# A minibinder on the strand edge of a MaoC-like domain

The surface that this 93-residue minibinder covers on its target, a MaoC-like domain-containing protein from Actinomycetota, consists of an exposed β-strand, the helices beside it and several nearby loops. The binder pairs its second strand with the target's and lays its third helix against the target's helices.

Target sequence: MTIEFDQLRPGQRLPPWVAPSGIEPWNRFAAVNDEFVPVHMDDDAGRRAGNPQGAFGMGNLRLSYVANLLREWAGDDAEIRELHVEYRSRHQKNDVLTANGTVVAVSFARDEVLVTVDVDVVTRDGRSTAPGTARVAFPLATAAPDAP

Starting binder sequence: MAKTSKENAKKTEEVDDEINKLLGITKPEDALKIKIDEDENGDGGSATVKLNVPIVRKSMKEAEKKAKKEQGLDKSPAGAFAILKMLLKMLKK

Predicted complex (target, then binder):
């Protein structure tokens, strides 16, 4: 199945990906990825690193939320060709994180549509924690079934 | 296995010219890159992933299928990073 053309316009917002924060998702991430880092697990380590609230969330987890945002929007037939995110700011145990995307460019090639998306993961109060850019390639049906 | 990884590495210089122009790729290192770093204190760093080599994209699809069927990672918020790590292992020698 090909992506519908009207979903690929500059300014279009992707459906958000929302995730609760806290020790449970962090422990799951650590176990799945074999990434046991003290500042993400141990309150004393977090405070020594300058986070008064103790342990804090992973930048790599925010990367995962952006990838999920893109995968849910784009579907299985599209490919993430490029993804860059900056780990700008910590997330805390009581945060609710929202991964957002906005289409900023659409480029057509022979068999593909290349979509550039600005992405970020924000807290409930709007604090940017993982801003970045992605490029996602959608297959273009050779018999473009119809011009809407 | 090792031969497949070597074949993928040797093919990193094969890049589709039309797509490369759209992506601004002029050098082989711009076509394939996976660098994911948290800073030592866990509060900074960045991630850059570029997968613009067709053989690598096929390997990514295979890793994703394996994660969905055998490990149940496709529905876990933590699983997308695990899929990238599986791809990195497949690309090593």
């Amino acid at each position: 199945m090909t992506i519908e053309f009207d979903q690929l316009r500059p300014g279009q917002r992707l459906p958000p990906w929302v995730a609760p924060s806290g020790i449970e998702p962090w422990n799951r991430f650590a176990a799945v990825n074999d990434e046991f880092v003290p500042v993400h697990m141990d309150d004393d380590a977090g405070r020594r690193a300058g986070n008064p609230q103790g342990a804090f969330g992973m930048g790599n987890l925010r990367l995962s939320y952006v990838a999920n945002l893109l995968r849910e929007w784009a579907g299985d037939d599209a490919e993430i060709r490029e993804l860059h995110v900056e780990y700008r700011s910590r997330h805390q145990k009581n945060d609710v994180l929202t991964a957002n995307g906005t289409v900023v460019a659409v480029s057509f090639a022979r068999d593909e549509v290349l979509v550039t998306v600005d992405v970020d993961v924000v807290t409930r109060d709007g604090r940017s924690t993982a801003p970045g850019t992605a490029r996602v390639a959608f297959p273009l049906a050779t018999a473009a079934p119809d011009a809407p | 296995m090792a031969k497949t990884s070597k074949e993928n590495a040797k093919k990193t210089e094969e890049v589709d010219d039309e797509i490369n122009k759209l992506l601004g790729i002029t050098k082989p290192e711009d076509a394939l890159k996976i660098k994911i770093d948290e800073d030592e204190n866990g509060d900074g760093g960045s991630a850059t992933v570029k997968l613009n080599v067709p053989i690598v994209r096929k390997s990514m699809k295979e890793a994703e299928k394996k994660a969905k069927k055998e490990q149940g990672l496709d529905k876990s918020p933590a699983g997308a990073f695990a899929i990238l790590k599986m791809l990195l292992k497949m690309l090593k020698k």

Every structure and every effect on binding described here comes from computation, not experiment. All swaps are in the binder, and each mutant is built from and compared with the current lead, initially the starting design.

## Mutant 1

Together, N41Q, S46L and S76L are predicted to be harmful. Beforehand, strand residue Ser46 rests against the target's Glu86, while loop residues Asn41 and Ser76 only graze the target. Leucine may be a poor neighbour for that carboxylate, but the mutant has no reliable pose and the swaps cannot be separated.

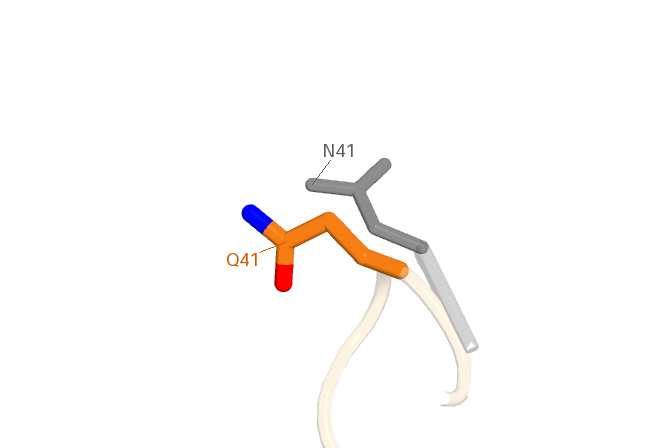
The N41Q swap, with the old side chain gray and the new one orange; target residues, blue in the close-ups, are too distant to appear here. These views use one predicted model apiece and draw its polar contacts as dashes; some don't hold up in repeat predictions, and the text doesn't count them.

## Mutant 2

With G42L, L51V and R57Y, predicted affinity decreases sharply. Loop residue Gly42 has little contact, Leu51 pairs its backbone with the target's Arg81, and Arg57 in helix 2 forms a salt bridge with the target's Glu79. Tyrosine cannot keep that bridge, one possible reason why no dependable complex emerges.

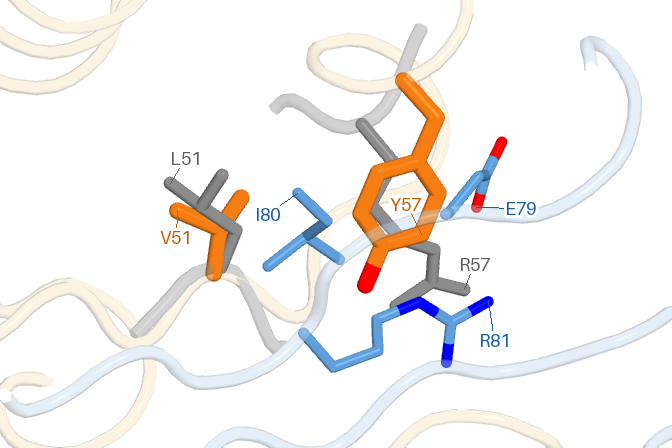
R57Y and L51V beside the target's Glu79, Ile80 and Arg81.

## Mutant 3

The combination of I36F, E64D and P77G is predicted to be harmless, but brings no gain, so the lead stands. Phe36 packs against the target's Leu63, which isoleucine only brushes. In helix 2, Asp64 still touches the target's Arg71 but loses the salt bridge. Gly77 gives up proline's packing on the target's Tyr65, and its backbone hydrogen bond moves from Asn68 to Ser64. Gains and losses may cancel.

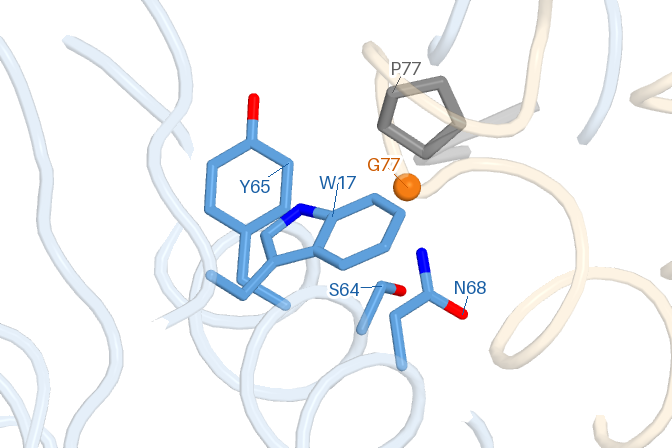
P77G with the target's Trp17, Ser64, Tyr65 and Asn68.

## Mutant 4

A47R, R57N and K85R are predicted to be very harmful as a set. The lead's Ala47 pairs with the target's strand and fits against its Leu63 and Tyr87, where arginine probably lacks room. Asparagine also removes the charge that binder Arg57 offers Glu79, and K85R alters a helix 3 hydrogen-bond donor to the target's Asn33 backbone. No trustworthy pose remains to distinguish these causes.

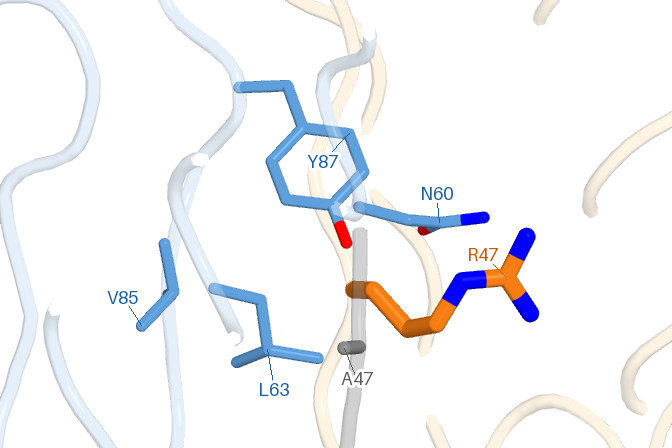
A47R among the target's Asn60, Leu63, Val85 and Tyr87.

## Mutant 5

I36Y alone decreases predicted affinity and leaves the pose uncertain. The loop isoleucine lightly touches the target's Asn60, Leu63 and Tyr87. Since phenylalanine is tolerated here in mutant 3, albeit alongside other swaps, the trouble may be tyrosine's hydroxyl, which is costly to bury without a partner.

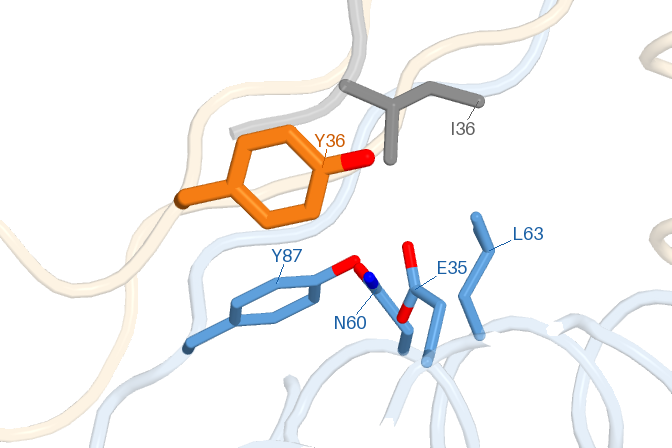
I36Y, overlaid on the earlier pose, near the target's Glu35, Asn60, Leu63 and Tyr87.

## Mutant 6

A2L is predicted to be harmful. Ala2, near the binder's N-terminus, makes no lasting target contact and the mutant has no settled pose, so the contacts do not explain this result.

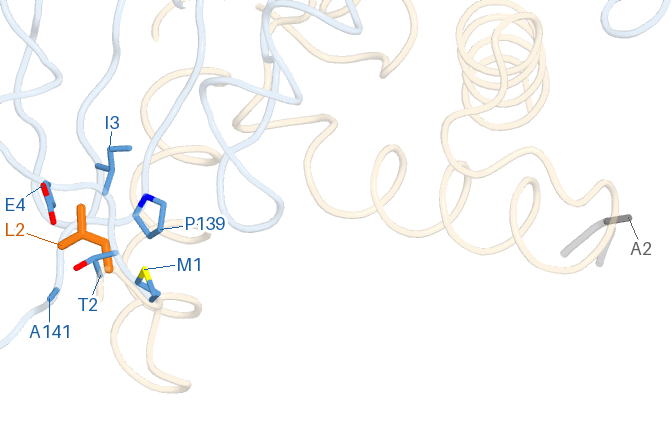
A2L, overlaid on the earlier pose, near the target's Met1 to Glu4, Pro139 and Ala141.

## Mutant 7

Predicted affinity decreases when I19M, L22Y and I83L are combined. Leu22 in helix 1 packs against the target's Ser107 and Ala109, whereas Ile19 and Ile83 make only glancing contacts. A tyrosine ring may fit that shallow patch poorly, though without a credible pose this is conjecture.

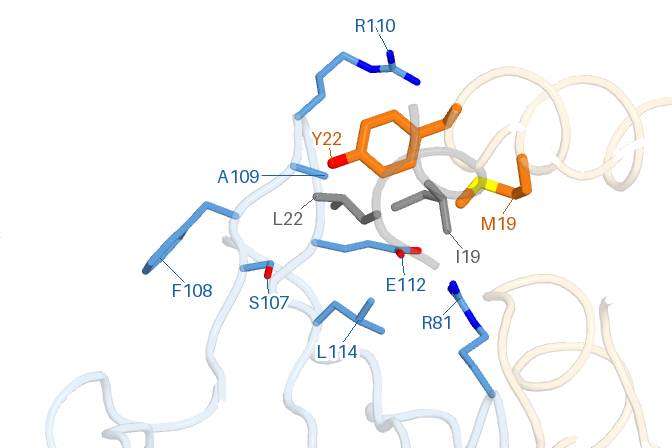
L22Y and I19M, overlaid on the earlier pose, near the target's Ser107, Ala109, Glu112 and Leu114.

## Mutant 8

The single swap E38M is predicted to be harmful, and the complex is no longer well defined. Loop residue Glu38 hydrogen-bonds to the backbone of the target's Gly59 and lies against Tyr87. Methionine offers similar length without a carboxylate, suggesting that this site prefers a polar group.

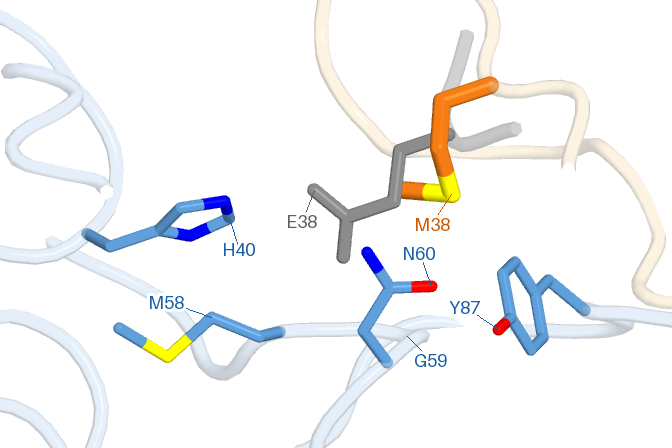
E38M with the target's His40, Met58, Gly59, Asn60 and Tyr87.

## Mutant 9

E18M, A47M and D74L bring a large decrease in predicted affinity, with no reliable pose. Glu18 in helix 1 rests on the target's Ala109, and loop residue Asp74 skims its Arg71. As in mutant 4, a long side chain replaces Ala47, which hints at crowding against the target's Leu63 and Tyr87, although neither mutant isolates that swap.

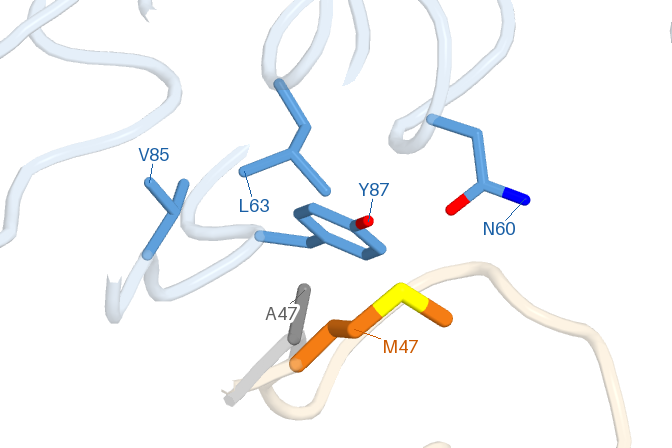
A47M among the target's Asn60, Leu63, Val85 and Tyr87.

## Mutant 10

N41D, G42D and A80F are jointly predicted to be helpful, and this mutant becomes the current lead. In helix 3, Ala80 packs only against the target's Ser64, whereas Phe80 also reaches Leu63, Ala67 and Leu83, a nonpolar patch well suited to a ring. The new loop aspartates approach the target's Arg90, with Asp42 packing against it, while binder Asp43 loses its salt bridge there. Filling the patch plausibly helps, but the credit cannot be divided.

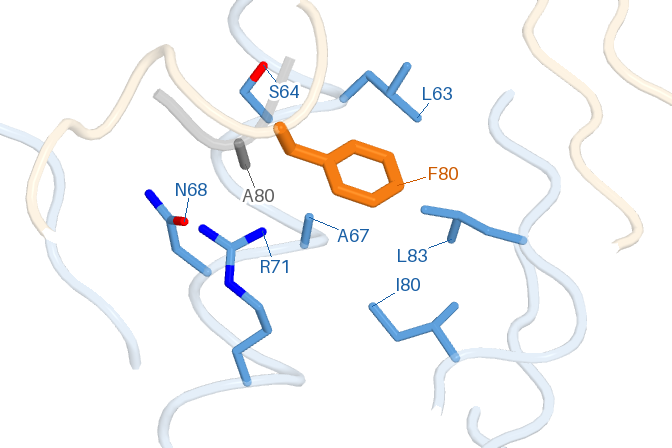
A80F with target residues including Leu63, Ser64, Ala67 and Leu83.

## Mutant 11

E38D leaves predicted affinity essentially unchanged and is not kept. In the current lead, Glu38 hydrogen-bonds to the target's Gly59 and Asn60, which the shorter aspartate hardly reaches. Those bonds therefore seem dispensable here. Read with E38M, made in an earlier lead, this suggests that polarity or charge matters more than reach.

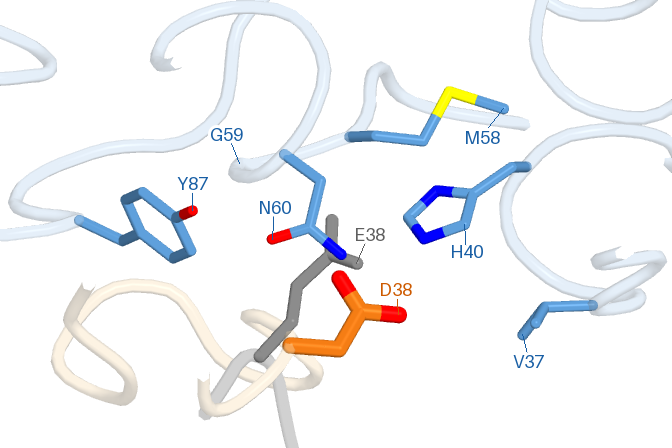
E38D with the target's His40, Gly59, Asn60 and Tyr87.

## Mutant 12

R57I is predicted to be severely harmful, and no convincing pose survives. Arg57 bridges to the target's Glu79 and packs along its Arg81 despite their like charges. Short, uncharged isoleucine cannot make that bridge. The swap stands alone, supporting the inference that losing this arginine also hurts mutants 2 and 4.

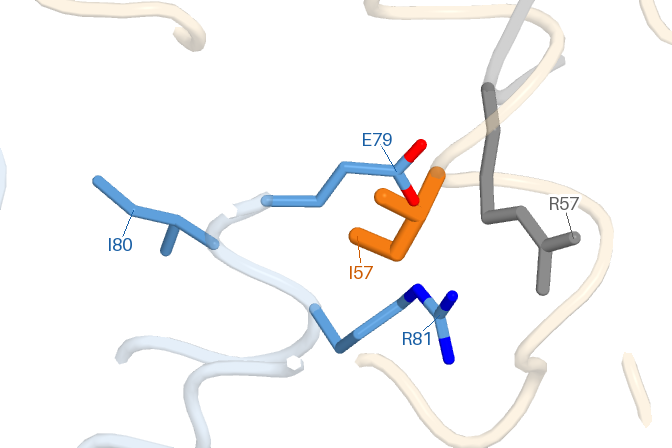
R57I, overlaid on the earlier pose, beside the target's Glu79, Ile80 and Arg81.

## Mutant 13

The charge reversal D42R is predicted to be harmless, though no better, and the lead keeps its aspartate. Asp42 packs against the target's Arg90, while arginine only grazes Arg90 and Ala49. Elsewhere, binder Phe81 regains a backbone hydrogen bond to the target's Ser64. Negative charge at this loop position appears optional.

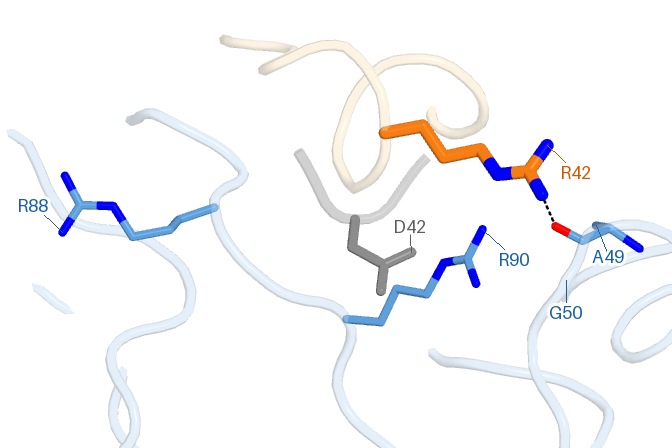
D42R near the target's Ala49, Gly50, Arg88 and Arg90.

## Mutant 14

Predicted affinity decreases steeply with K6R, F80M and L84D, and the pose becomes unreliable. Lys6 has no persistent target contact. Methionine replaces the Phe80 ring on the target's nonpolar patch, and Asp84 puts a charge where leucine brushes the target's Leu63. Either helix 3 swap could plausibly disrupt hydrophobic packing.

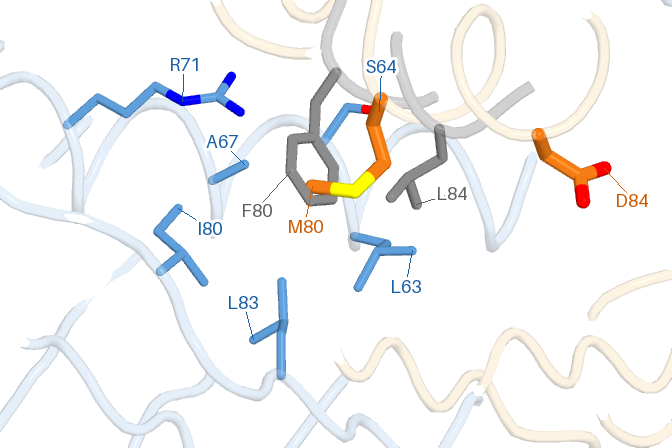
F80M and L84D near the target's Leu63, Ser64, Ala67 and Leu83.

## Mutant 15

L51N is predicted to be highly harmful, leaving no dependable complex. Leu51 hydrogen-bonds to the target's Arg81 through its backbone, which asparagine could also do. The side chain may instead matter indirectly, with a hydrophobic group holding the end of the strand in place.

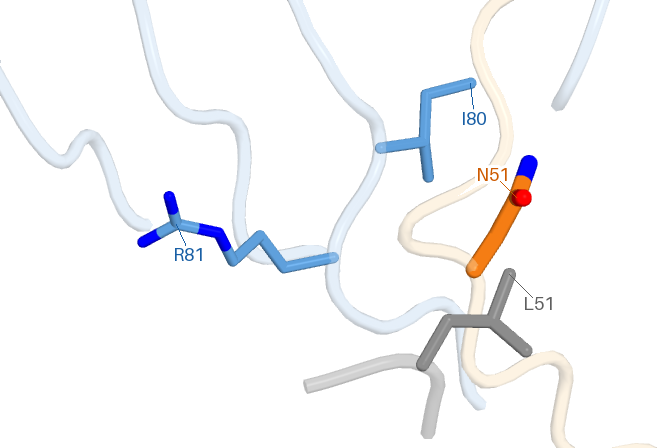
L51N beside the target's Ile80 and Arg81.

## Mutant 16

With A9P, E40D and F81V, predicted affinity increases, making this the current lead. Position 9 in helix 1 stays clear of the target. Loop residue Asp40 gains light contact with the target's Val39, His40 and Phe56. In helix 3, Val81 retains phenylalanine's packing against the target's Phe29, Asn33 and Asn60 but releases Glu35. A compact side chain may sit more easily on this partly polar surface, though no swap is tested separately.

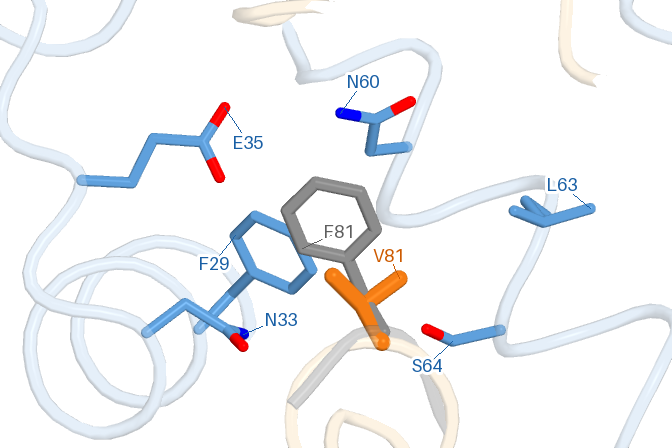
F81V with target residues including Phe29, Asn33, Glu35 and Asn60.

## Mutant 17

I19V, L73A and P77I together are predicted to be harmful. Val19 loses a faint contact with the target's Glu112, and Ala73 no longer packs against its Val32. Ile77 meets the target's Arg28, abandoning proline's seat on Trp17, Pro20 and Tyr65, while binder Val81 leaves Phe29. Lost nonpolar packing probably outweighs a new salt bridge from binder Lys75 to the target's Glu72.

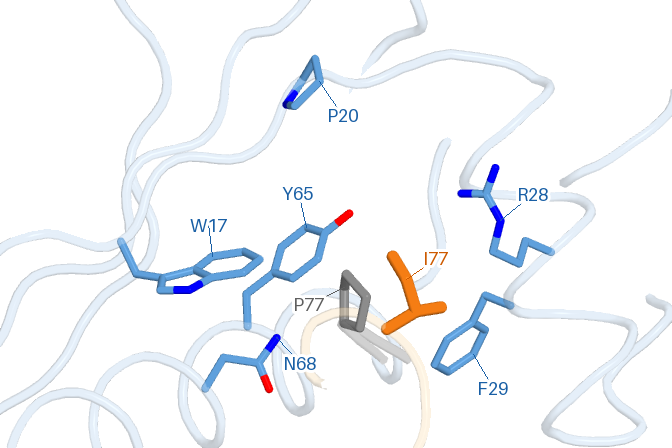
P77I with the target's Trp17, Pro20, Arg28 and Tyr65.

## Mutant 18

L51I is predicted to be helpful and is kept. The backbone pairing with the target's Arg81 persists. Elsewhere, binder Glu18, Leu22 and Ile36 gain hydrogen bonds to the target's Arg110, Arg135 and Asn60, respectively, while binder Asn52 loses one to Glu82. Hydrophobic, β-branched isoleucine may steady the strand where asparagine cannot. Valine shares those traits, but its result in mutant 2 is confounded by the loss of Arg57.

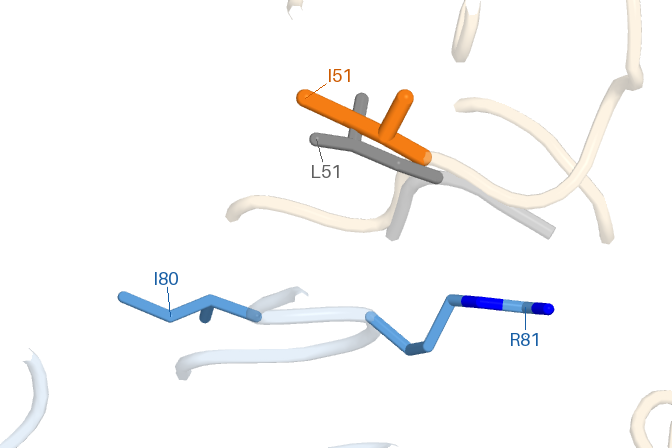
L51I beside the target's Ile80 and Arg81.

## The resulting design

Mutant 18 is the best design overall, carrying A9P, E40D, N41D, G42D, L51I, A80F and F81V. Its predicted affinity is far above that of the starting design, and its interface is modelled with confidence.

Final binder sequence: MAKTSKENPKKTEEVDDEINKLLGITKPEDALKIKIDEDDDDDGGSATVKINVPIVRKSMKEAEKKAKKEQGLDKSPAGFVAILKMLLKMLKK

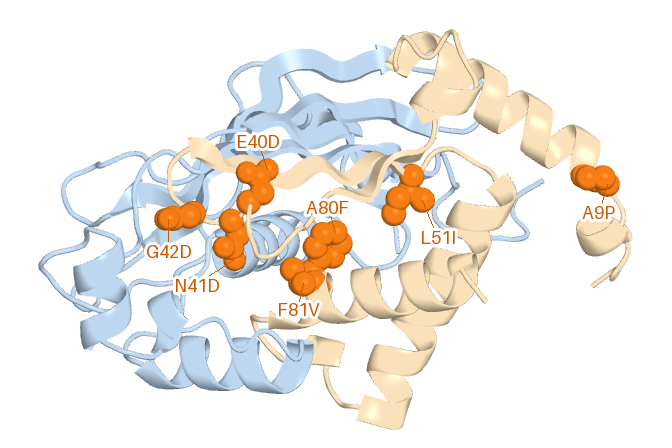
The final complex, with the target pale blue, the binder pale orange and side chains that differ from the start as orange spheres.

## What this target wants from a binder

The predictions favor a binder strand, residues 44 to 51, paired with the target's backbone from Arg81 to Tyr87. Position 51 does best with isoleucine, and position 47 probably needs to stay small. Beside the strand, binder Arg57 supplies a long, positive side chain for the target's Glu79.

On the helical surface, the favored designs place a ring at binder position 80 against the target's Leu63, Ala67 and Leu83, and a compact valine at 81 against Phe29, although both arrive with other swaps. Binder Leu73 and Pro77 extend the nonpolar cover, and Lys85 meets the target's Asn33 and Glu35. In the binder's loop, position 38 accepts either acidic residue and position 42 either charge.

The clearest things to avoid, according to the predictions, are loss of Arg57 and asparagine at 51, followed by tyrosine at 36, methionine at 38 and, for unexplained reasons, leucine at 2. Combined swaps also caution against bulk at 47, charge at 84 and trimming the packing at 73 and 77 together.